# Fitting a minibinder to a DUF4240 domain-containing protein

A tryptophan near the end of the chain marks the binding site on this target, a DUF4240 domain-containing protein from Streptomycetaceae. The site mixes such nonpolar side chains with many acidic ones.

Target sequence: MGHGVTVSESSNEWQAWLNSLDARGRAAAESLRARFEALGAADAGDWAKSEICEDLPHLARFMLLRSLWRGPIGGWAEPEAIDQLPVAQRILAAGANKEDLARLARAVAYEAVCATLDELDTGSDVNVSGIDVGWRVMESAEDGAPTGRALSGLHEDLLAMDPSGRDGADLWQ

Starting binder, 65 residues: MTPRERRYARELLERLRRGAAQGVTWRNLNAAYREFKRAHPGLGWKVRHRVYEEAKARVFAELRA

Backbone model:
Amino acid sequence: MGHGVTVSESSNEWQAWLNSLDARGRAAAESLRARFEALGAADAGDWAKSEICEDLPHLARFMLLRSLWRGPIGGWAEPEAIDQLPVAQRILAAGANKEDLARLARAVAYEAVCATLDELDTGSDVNVSGIDVGWRVMESAEDGAPTGRALSGLHEDLLAMDPSGRDGADLWQ
Amino acid sequence: MTPRERRYARELLERLRRGAAQGVTWRNLNAAYREFKRAHPGLGWKVRHRVYEEAKARVFAELRA
């Protein structure tokens, strides 16, 4: 994944890497790439290669980040989303632009989601001494059991997952 | 972190500082990180994550001071 990289250059790198794997590895890599593609990843090969080569739960990561854009962030772009908020009704009645208000709601949602993901990645309350409990976000298997692979740095990839492809540009117009 | 990774962390820290100067928001910090990723397409995820954690910790420490 790079600036102005054509599909043919990325395809060549993918194929060269596939050829370095045995038949079982190639089948697993192609299957994983197809799953990222089905979820809409433009850089599906890069996601799949990194998951396999670095042993990281990237499919779960991608699915979660995609869900966060579609739900808690993108939901504020629905035509009637802000109409349900009493404060938004008052602001609109005062003459505010509805599109600006929806954009603000999406921007605040993005900021809150990122801050939450950062808190989850920290894994403890660093302001509390003497209490050692914490938390961790873990990949789940199909049966719901934790796989042992932790999801870390989730906030780092959120912006790039903007479905518009513009890296959040419309949140800050 | 290796000396190479420390160099990347210093570069990213400078990018994060410029992002935060435009407004202390996650959008601005992550935009700076996105540009760093584009500048270094050969870095693997684990390396980028370590680099970002280091640079992020430093910029937040500076913002608290």
């Amino acid at each position: 994944m790079g600036h102005g990289v054509t599909v043919s250059e990325s395809s060549n790198e993918w194929q060269a890497w596939l050829n370095s794997l045995d038949a079982r590895g190639r089948a697993a890599a192609e299957s994983l790439r197809a799953r990222f593609e089905a979820l809409g990843a433009a850089d599906a090969g890069d996601w799949a290669k990194s998951e396999i080569c670095e042993d990281l739960p990237h499919l779960a990561r991608f699915m979660l980040l995609r869900s966060l854009w579609r739900g808690p962030i993108g939901g504020w772009a629905e035509p009637e989303a802000i109409d349900q908020l009493p404060v938004a009704q008052r602001i609109l009645a005062a003459g505010a632009n509805k599109e600006d208000l929806a954009r603000l709601a999406r921007a605040v949602a993005y900021e809150a989601v990122c801050a939450t993901l950062d808190e989850l990645d920290t894994g403890s309350d660093v302001n509390v001494s003497g209490i050692d409990v914490g938390w961790r976000v873990m990949e789940s298997a199909e049966d719901g059991a934790p796989t042992g692979r932790a999801l870390s740095g989730l906030h780092e990839d959120l912006l790039a997952m903007d479905p518009s492809g513009r890296d959040g540009a419309d949140l800050w117009q | 972190m290796t000396p190479r990774e420390r160099r990347y962390a210093r570069e990213l820290l400078e990018r994060l500082r410029r992002g935060a100067a435009q407004g202390v928001t996650w959008r601005n910090l992550n935009a700076a990180y996105r540009e760093f990723k584009r500048a270094h397409p050969g870095l693997g995820w684990k390396v980028r994550h370590r680099v970002y954690e280091e640079a992020k910790a430093r910029v937040f420490a500076e913002l608290r001071a």

All structures and binding outcomes here are computational estimates, and none has been measured. Each mutant is made from the template, the best design so far, and compared with it. Residues numbered above 65 belong to the target, and lower numbers belong to the binder unless marked otherwise.

## R27Y

In the binder's second helix, Arg27 lies against the target's Tyr110 and Trp172, and its backbone hydrogen-bonds to Glu111. What does tyrosine do here?

Result: A predicted gain, and this mutant becomes the template. Tyr27 keeps those contacts and also reaches Leu159 and Gly168. Its ring probably fills this largely nonpolar patch better than a flexible, charged chain.

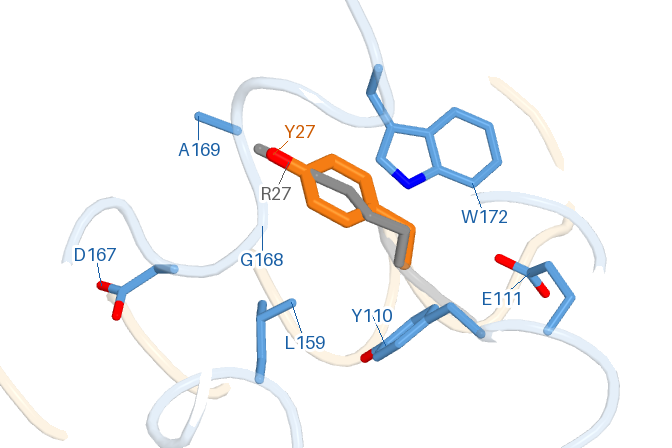
R27Y, with the old side chain gray, the new one orange, and target residues including Tyr110, Leu159 and Trp172 blue. Only one of the repeated predictions is pictured each time, with dashes for its possible hydrogen bonds; the text counts only contacts that most of the models share.

## R38A and E53W

Arg38 in helix 2 forms a salt bridge with Asp167, while Glu53 in helix 3 sits near the like-charged Asp121. How do alanine and tryptophan, respectively, fare?

Result: The pair is expected to hurt badly and is dropped. Ala38 has no lasting target contact, Trp53 only grazes Asp121, and Trp45 loses its hydrogen bond to Asp157. The bulky new ring may unsettle helix 3, but the two effects are not separated.

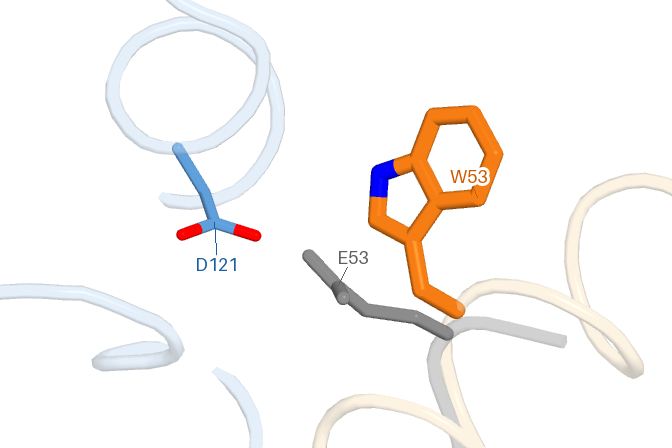
E53W beside the target's Asp121.

## H49N and Y52D

His49 and Tyr52 in helix 3 both rest on the target's Glu156, and His49 also hydrogen-bonds to it. What if they become asparagine and aspartate?

Result: The template stays, as this is a predicted loss. Asn49 keeps the hydrogen bond without the packing, and Asp52 puts a negative charge against Glu156. Elsewhere, Lys56 loses its links to Asp118 and His155. Repulsion and thinner packing may both contribute.

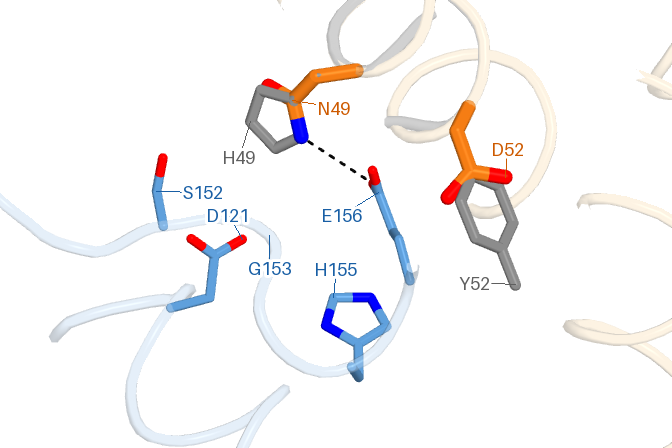
H49N and Y52D near the target's Ser152, His155 and Glu156.

## G44N and K46N

Gly44, in a loop, brushes the target's Glu54. Lys46 in helix 3 hydrogen-bonds to that glutamate and lies against both it and the target's Leu56. What follows from asparagine at both positions?

Result: Predicted binding holds level, and neither change is kept. Asn44 settles against the target's Glu54, while Asn46 hydrogen-bonds to it but gives up the lysine's packing. These differences may offset each other.

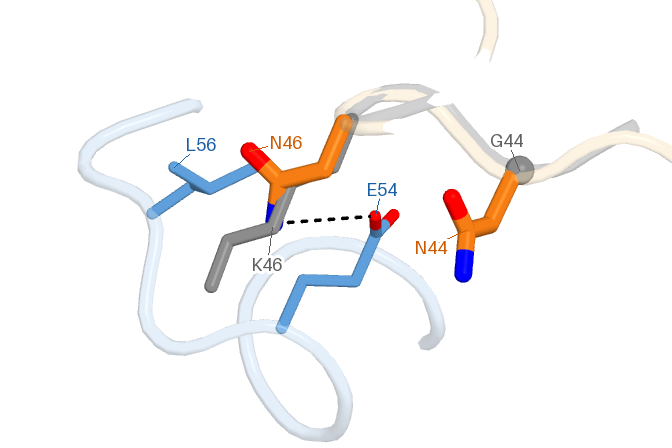
G44N and K46N with the target's Glu54 and Leu56.

## R38H

Arg38 pairs its positive charge with the target's Asp167. How does histidine compare at this helix 2 position?

Result: Little difference is predicted, and the template keeps arginine. His38 makes no consistent contact with the target, which suggests that this salt bridge contributes little.

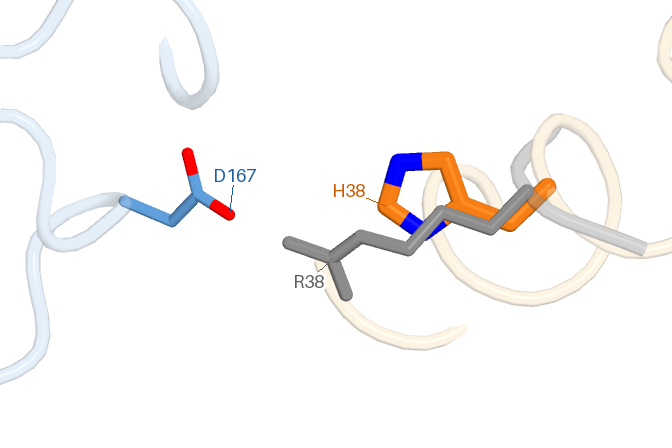
R38H beside the target's Asp167.

## Y27T and Y33N

On helix 2, Tyr27 touches Tyr110, Leu159, Gly168 and Trp172, and Tyr33 leans on Glu156. What happens with threonine at 27 and asparagine at 33?

Result: These changes are expected to hurt and are set aside. Thr27 adds a hydrogen bond to Glu111 but no longer reaches Leu159 or Gly168, and Asn33 scarcely meets Glu156. Lost ring packing at either position is a plausible cause.

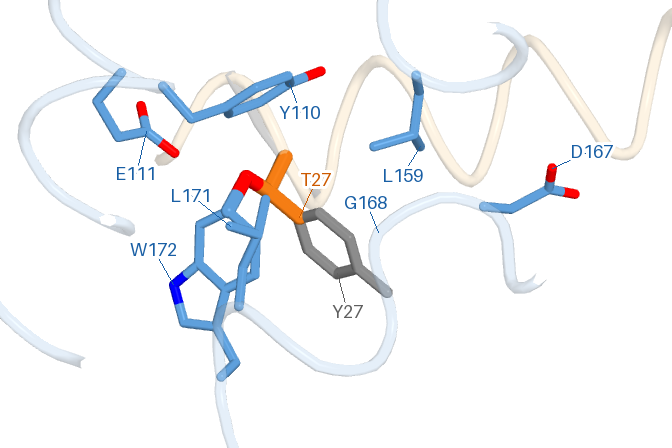
Y27T among the target's Tyr110, Glu111, Leu159 and Trp172.

## K46R

Lys46 lies along the target's Glu54 and Leu56, hydrogen-bonding to the former. What does arginine, with the same charge, do in its place?

Result: The prediction is essentially unchanged, so lysine remains. Arg46 preserves the contacts and adds a hydrogen bond to the backbone of the target's Asp55. Such a bond may do little more than replace one to water.

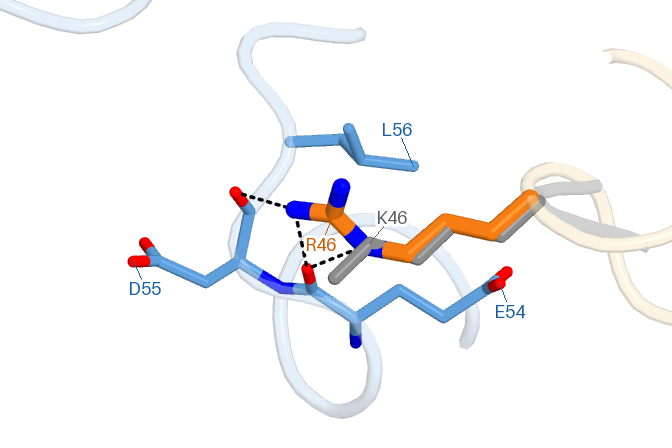
K46R with the target's Glu54, Asp55 and Leu56.

## T25Y

Thr25, in the loop before helix 2, touches the target's Glu111 and Trp172. How does the larger tyrosine fare?

Result: It is expected neither to help nor to hurt, and is not adopted. Tyr25 meets the same residues, so the ring apparently finds no new surface to cover.

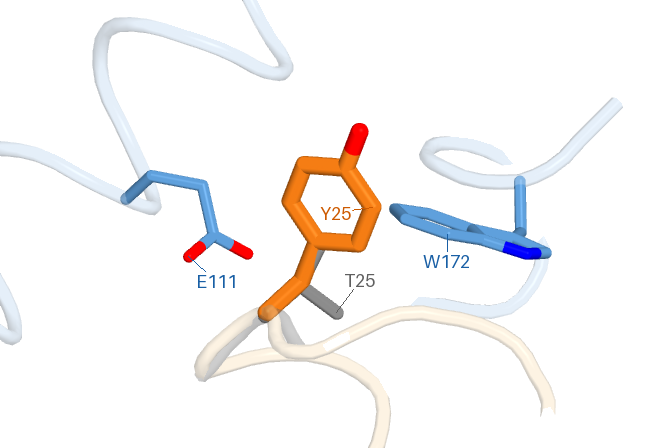
T25Y next to the target's Glu111 and Trp172.

## R34H

Arg34 in helix 2 rests against Ala160 and forms a salt bridge with Asp167. What is the effect of histidine?

Result: A predicted tie leaves the template as it is. His34 trades the salt bridge for a hydrogen bond to the Glu156 backbone and sits against Leu159 and Ala160. The charge pair seems dispensable.

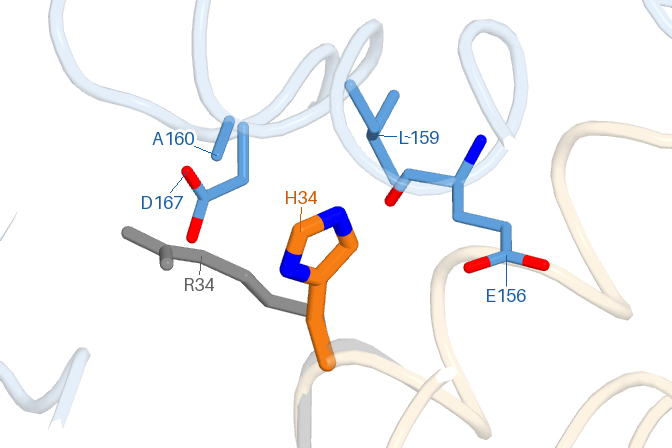
R34H among the target's Glu156, Leu159, Ala160 and Asp167.

## N30M and G44T

Asn30 in helix 2 hydrogen-bonds to Tyr110 and the His155 backbone and touches Leu159. The loop's Gly44 just skims the target's Glu54. What do methionine at 30 and threonine at 44 bring?

Result: Together they are expected to help, and both enter the template. Met30 gives up the hydrogen bonds and nestles against His155 and Leu159, while Thr44 hydrogen-bonds to the target's Glu54. Tyr33, Lys37 and Tyr52 also gain hydrogen bonds around His155 and Glu156. Nonpolar packing, a better anchored loop or both could be responsible.

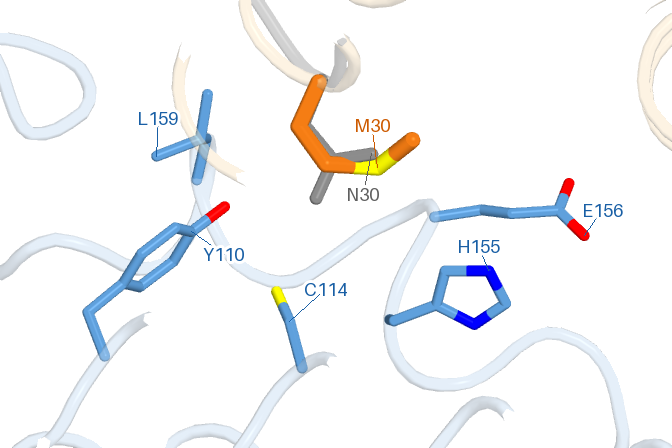
N30M near the target's Tyr110, His155 and Leu159.

## Y33F and Y52E

Tyr33 and Tyr52 both lie against the target's Glu156. The first hydrogen-bonds to it, and the second to His155. What if they become phenylalanine and glutamate?

Result: A loss is predicted, and both tyrosines stay. The new residues still touch Glu156, but those hydrogen bonds vanish, as does the salt bridge from Lys37 to Asp157. As with Asp52 earlier, an acid beside Glu156 is a likely cost, though it is not tested alone.

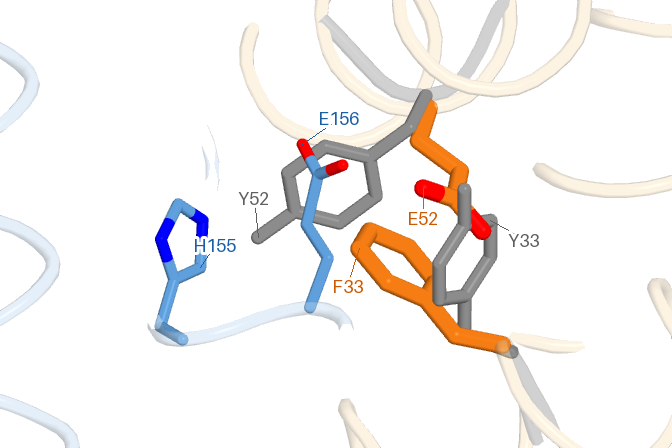
Y33F and Y52E with the target's His155 and Glu156.

## H49T

From helix 3, His49 presses on the target's Glu156 and hydrogen-bonds to it. How does threonine compare?

Result: This change is expected to hurt, so histidine is retained. Thr49, like Asn49, keeps the hydrogen bond but loses the packing, and Trp45 parts from Gly153. The ring's shape therefore seems to matter beyond its polar atoms.

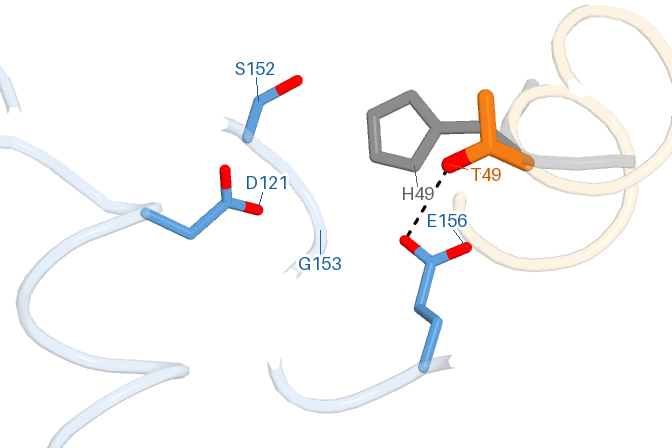
H49T near the target's Ser152, Gly153 and Glu156.

## W45Y

Trp45 begins helix 3, lying against the target's Leu56, His58, Arg61 and Gly153 and hydrogen-bonding to Asp157. What does a different aromatic ring do?

Result: Predicted binding is about the same, and tryptophan stays. Tyr45 still meets the target's Leu56, His58 and Arg61. New hydrogen bonds to that arginine and the Ser152 backbone perhaps make up for the one lost to Asp157.

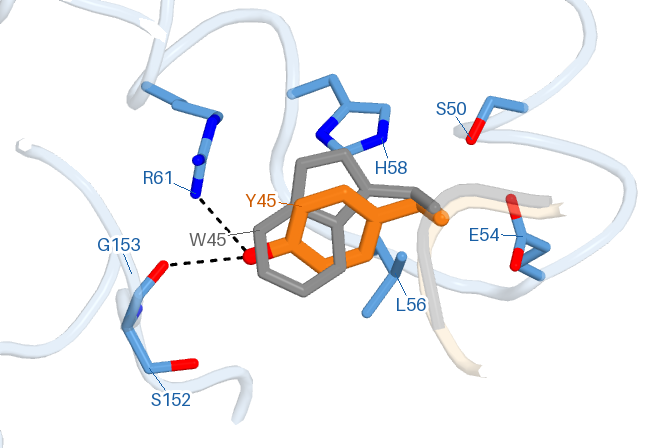
W45Y among the target's Leu56, His58, Arg61 and Ser152.

## Y27Q and M30I

Tyr27 spans Tyr110, Leu159, Gly168 and Trp172, and Met30, a helical turn away, covers His155 and Leu159. What happens with glutamine and isoleucine, respectively?

Result: The predicted loss is large, and neither change goes forward. Gln27 loses Leu159 and Gly168, Ile30 keeps methionine's partners, and Tyr33 and Lys37 lose hydrogen bonds to Glu156. The missing ring probably matters, and branched isoleucine may fit less easily, but their shares are unknown.

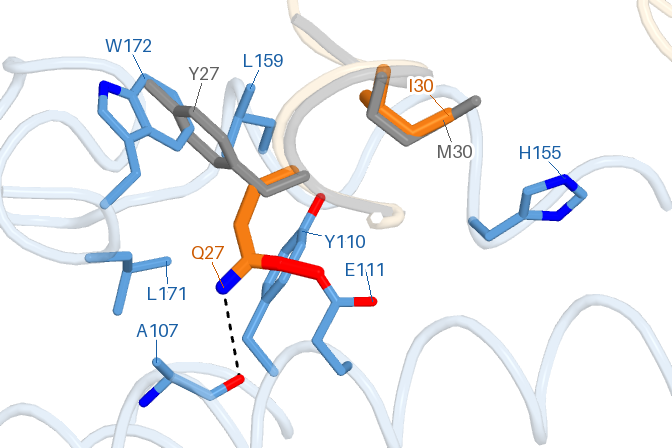
Y27Q and M30I with the target's Tyr110, His155, Leu159 and Trp172.

## R34N and E53K

Arg34 in helix 2 is paired with Asp167, and Glu53 in helix 3 sits near the acidic Asp121 and Glu156. What comes of asparagine at 34 and lysine at 53?

Result: A predicted gain makes this the new template. Asn34 gives up the salt bridge and makes only glancing contacts, and Lys53 hardly reaches Asp121. New contacts do not explain the gain. Relief of repulsion at 53 is plausible, although neither change is isolated.

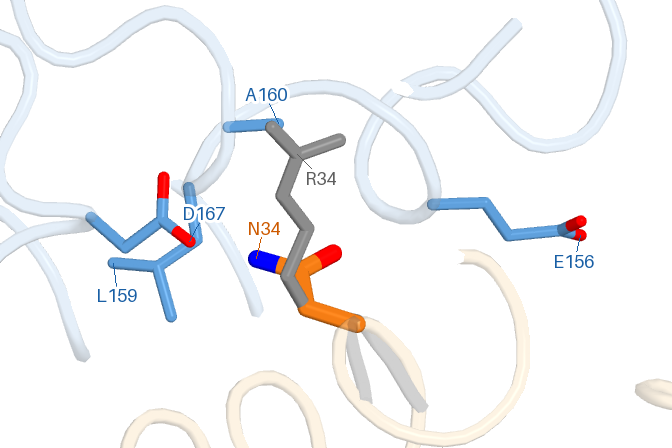
R34N near the target's Glu156, Leu159, Ala160 and Asp167.

## Y52F and K53M

On helix 3, Tyr52 rests on His155 and Glu156 and hydrogen-bonds to the histidine, while Lys53 grazes Asp121. How do nonpolar phenylalanine and methionine fare?

Result: No real shift is predicted, and the template stands. Phe52 touches only Glu156, and Met53 has no stable partner. Neither the hydroxyl at 52 nor a positive charge at 53 appears essential.

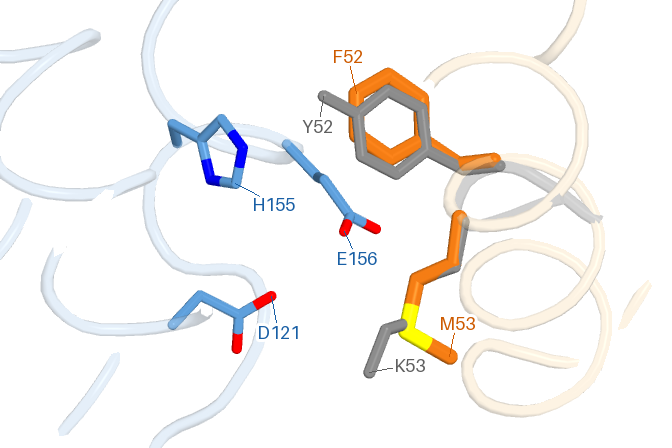
Y52F and K53M with the target's Asp121, His155 and Glu156.

## K46R and Y52M

Lys46 contacts the target's Glu54 and Leu56, and Tyr52, farther along helix 3, contacts His155 and Glu156. What does arginine at 46 do alongside methionine at 52?

Result: The pair is predicted to be neutral and is not kept. Arg46 again bonds to the backbone of the target's Asp55, and Met52 lies against Glu156 alone. Since K46R was neutral by itself, position 52 seems to tolerate a sizeable uncharged chain without a ring.

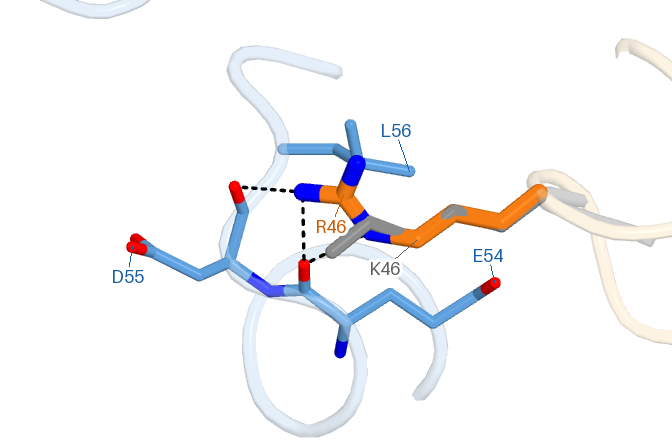
K46R beside the target's Glu54, Asp55 and Leu56.

## Y33F

In this template, Tyr33 of helix 2 leans on Glu156 without a hydrogen bond. What follows from removing its hydroxyl?

Result: Expected binding scarcely moves, and tyrosine remains. Phe33 makes the same contact, so the ring appears sufficient. This points toward Glu52 in the earlier paired loss, although Tyr33 had a hydrogen bond to lose in that template.

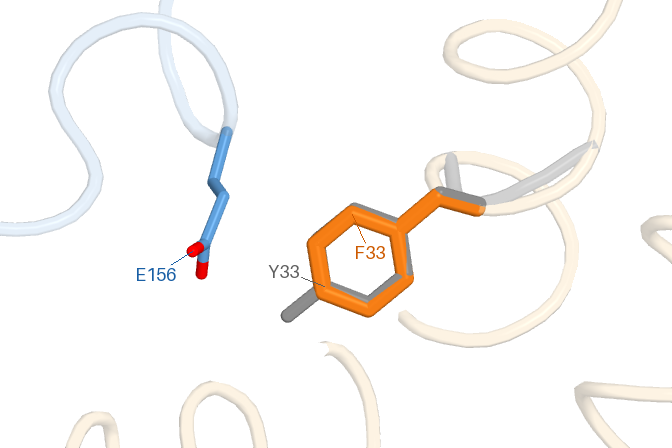
Y33F beside the target's Glu156.

## Y27P

Near the start of helix 2, Tyr27 touches Tyr110, Leu159, Gly168 and Trp172, and its backbone hydrogen-bonds to Glu111. How does proline fare?

Result: Proline is expected to hurt, and the template is unchanged. Pro27 still meets Tyr110 and Trp172 but loses Leu159, Gly168 and the backbone bond. Its short reach and lack of an amide hydrogen probably both count against it.

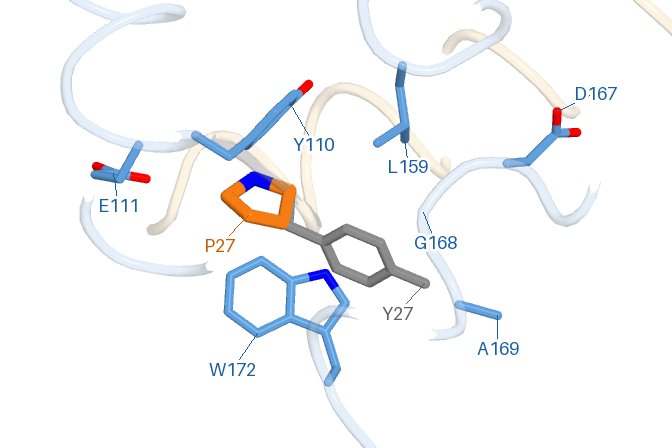
Y27P among the target's Tyr110, Glu111, Leu159 and Trp172.

## The best design and what the target favors

The best design carries R27Y, N30M, R34N, G44T and E53K, which together give a large predicted gain over the start, with a confidently modelled interface.

Final sequence: MTPRERRYARELLERLRRGAAQGVTWYNLMAAYNEFKRAHPGLTWKVRHRVYKEAKARVFAELRA

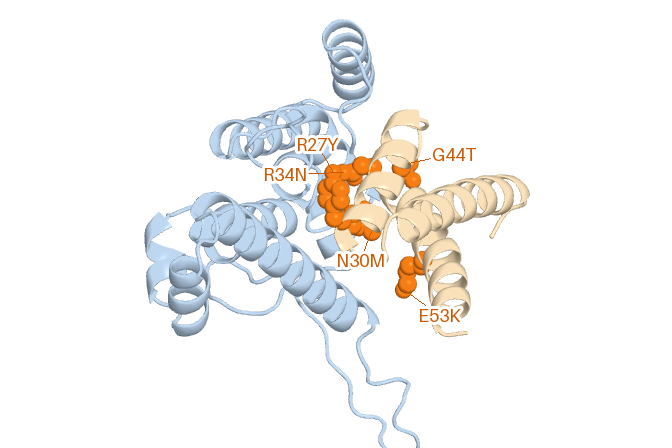
The final complex, with the target pale blue, the binder pale orange and side chains that differ from the start as orange spheres.

On helix 2, the predictions favor tyrosine at 27, reaching across the target's Tyr110, Leu159, Gly168 and Trp172. This is the only gain traced to a single change. Beside it, Trp26 covers Cys114, Ala115, Asp118 and His155, though it is never varied. Met30 is favored together with Thr44 in the loop, and either tyrosine or phenylalanine serves at 33.

On helix 3, tryptophan or tyrosine at 45 suits the target's Leu56, His58 and Arg61. The predictions prefer histidine at 49 against Glu156, a sizeable uncharged residue at 52, and lysine or methionine at 53 in company with Asn34. Salt bridges to Asp167 appear optional, and extra bulk at 25 or an extra hydrogen bond at 46 brings no predicted benefit.

The predictions argue against giving up the ring at 27 or 49. On the less direct evidence of paired changes, they also disfavor tryptophan at 53 and acidic side chains at 52 or 53, close to the target's own Asp121 and Glu156.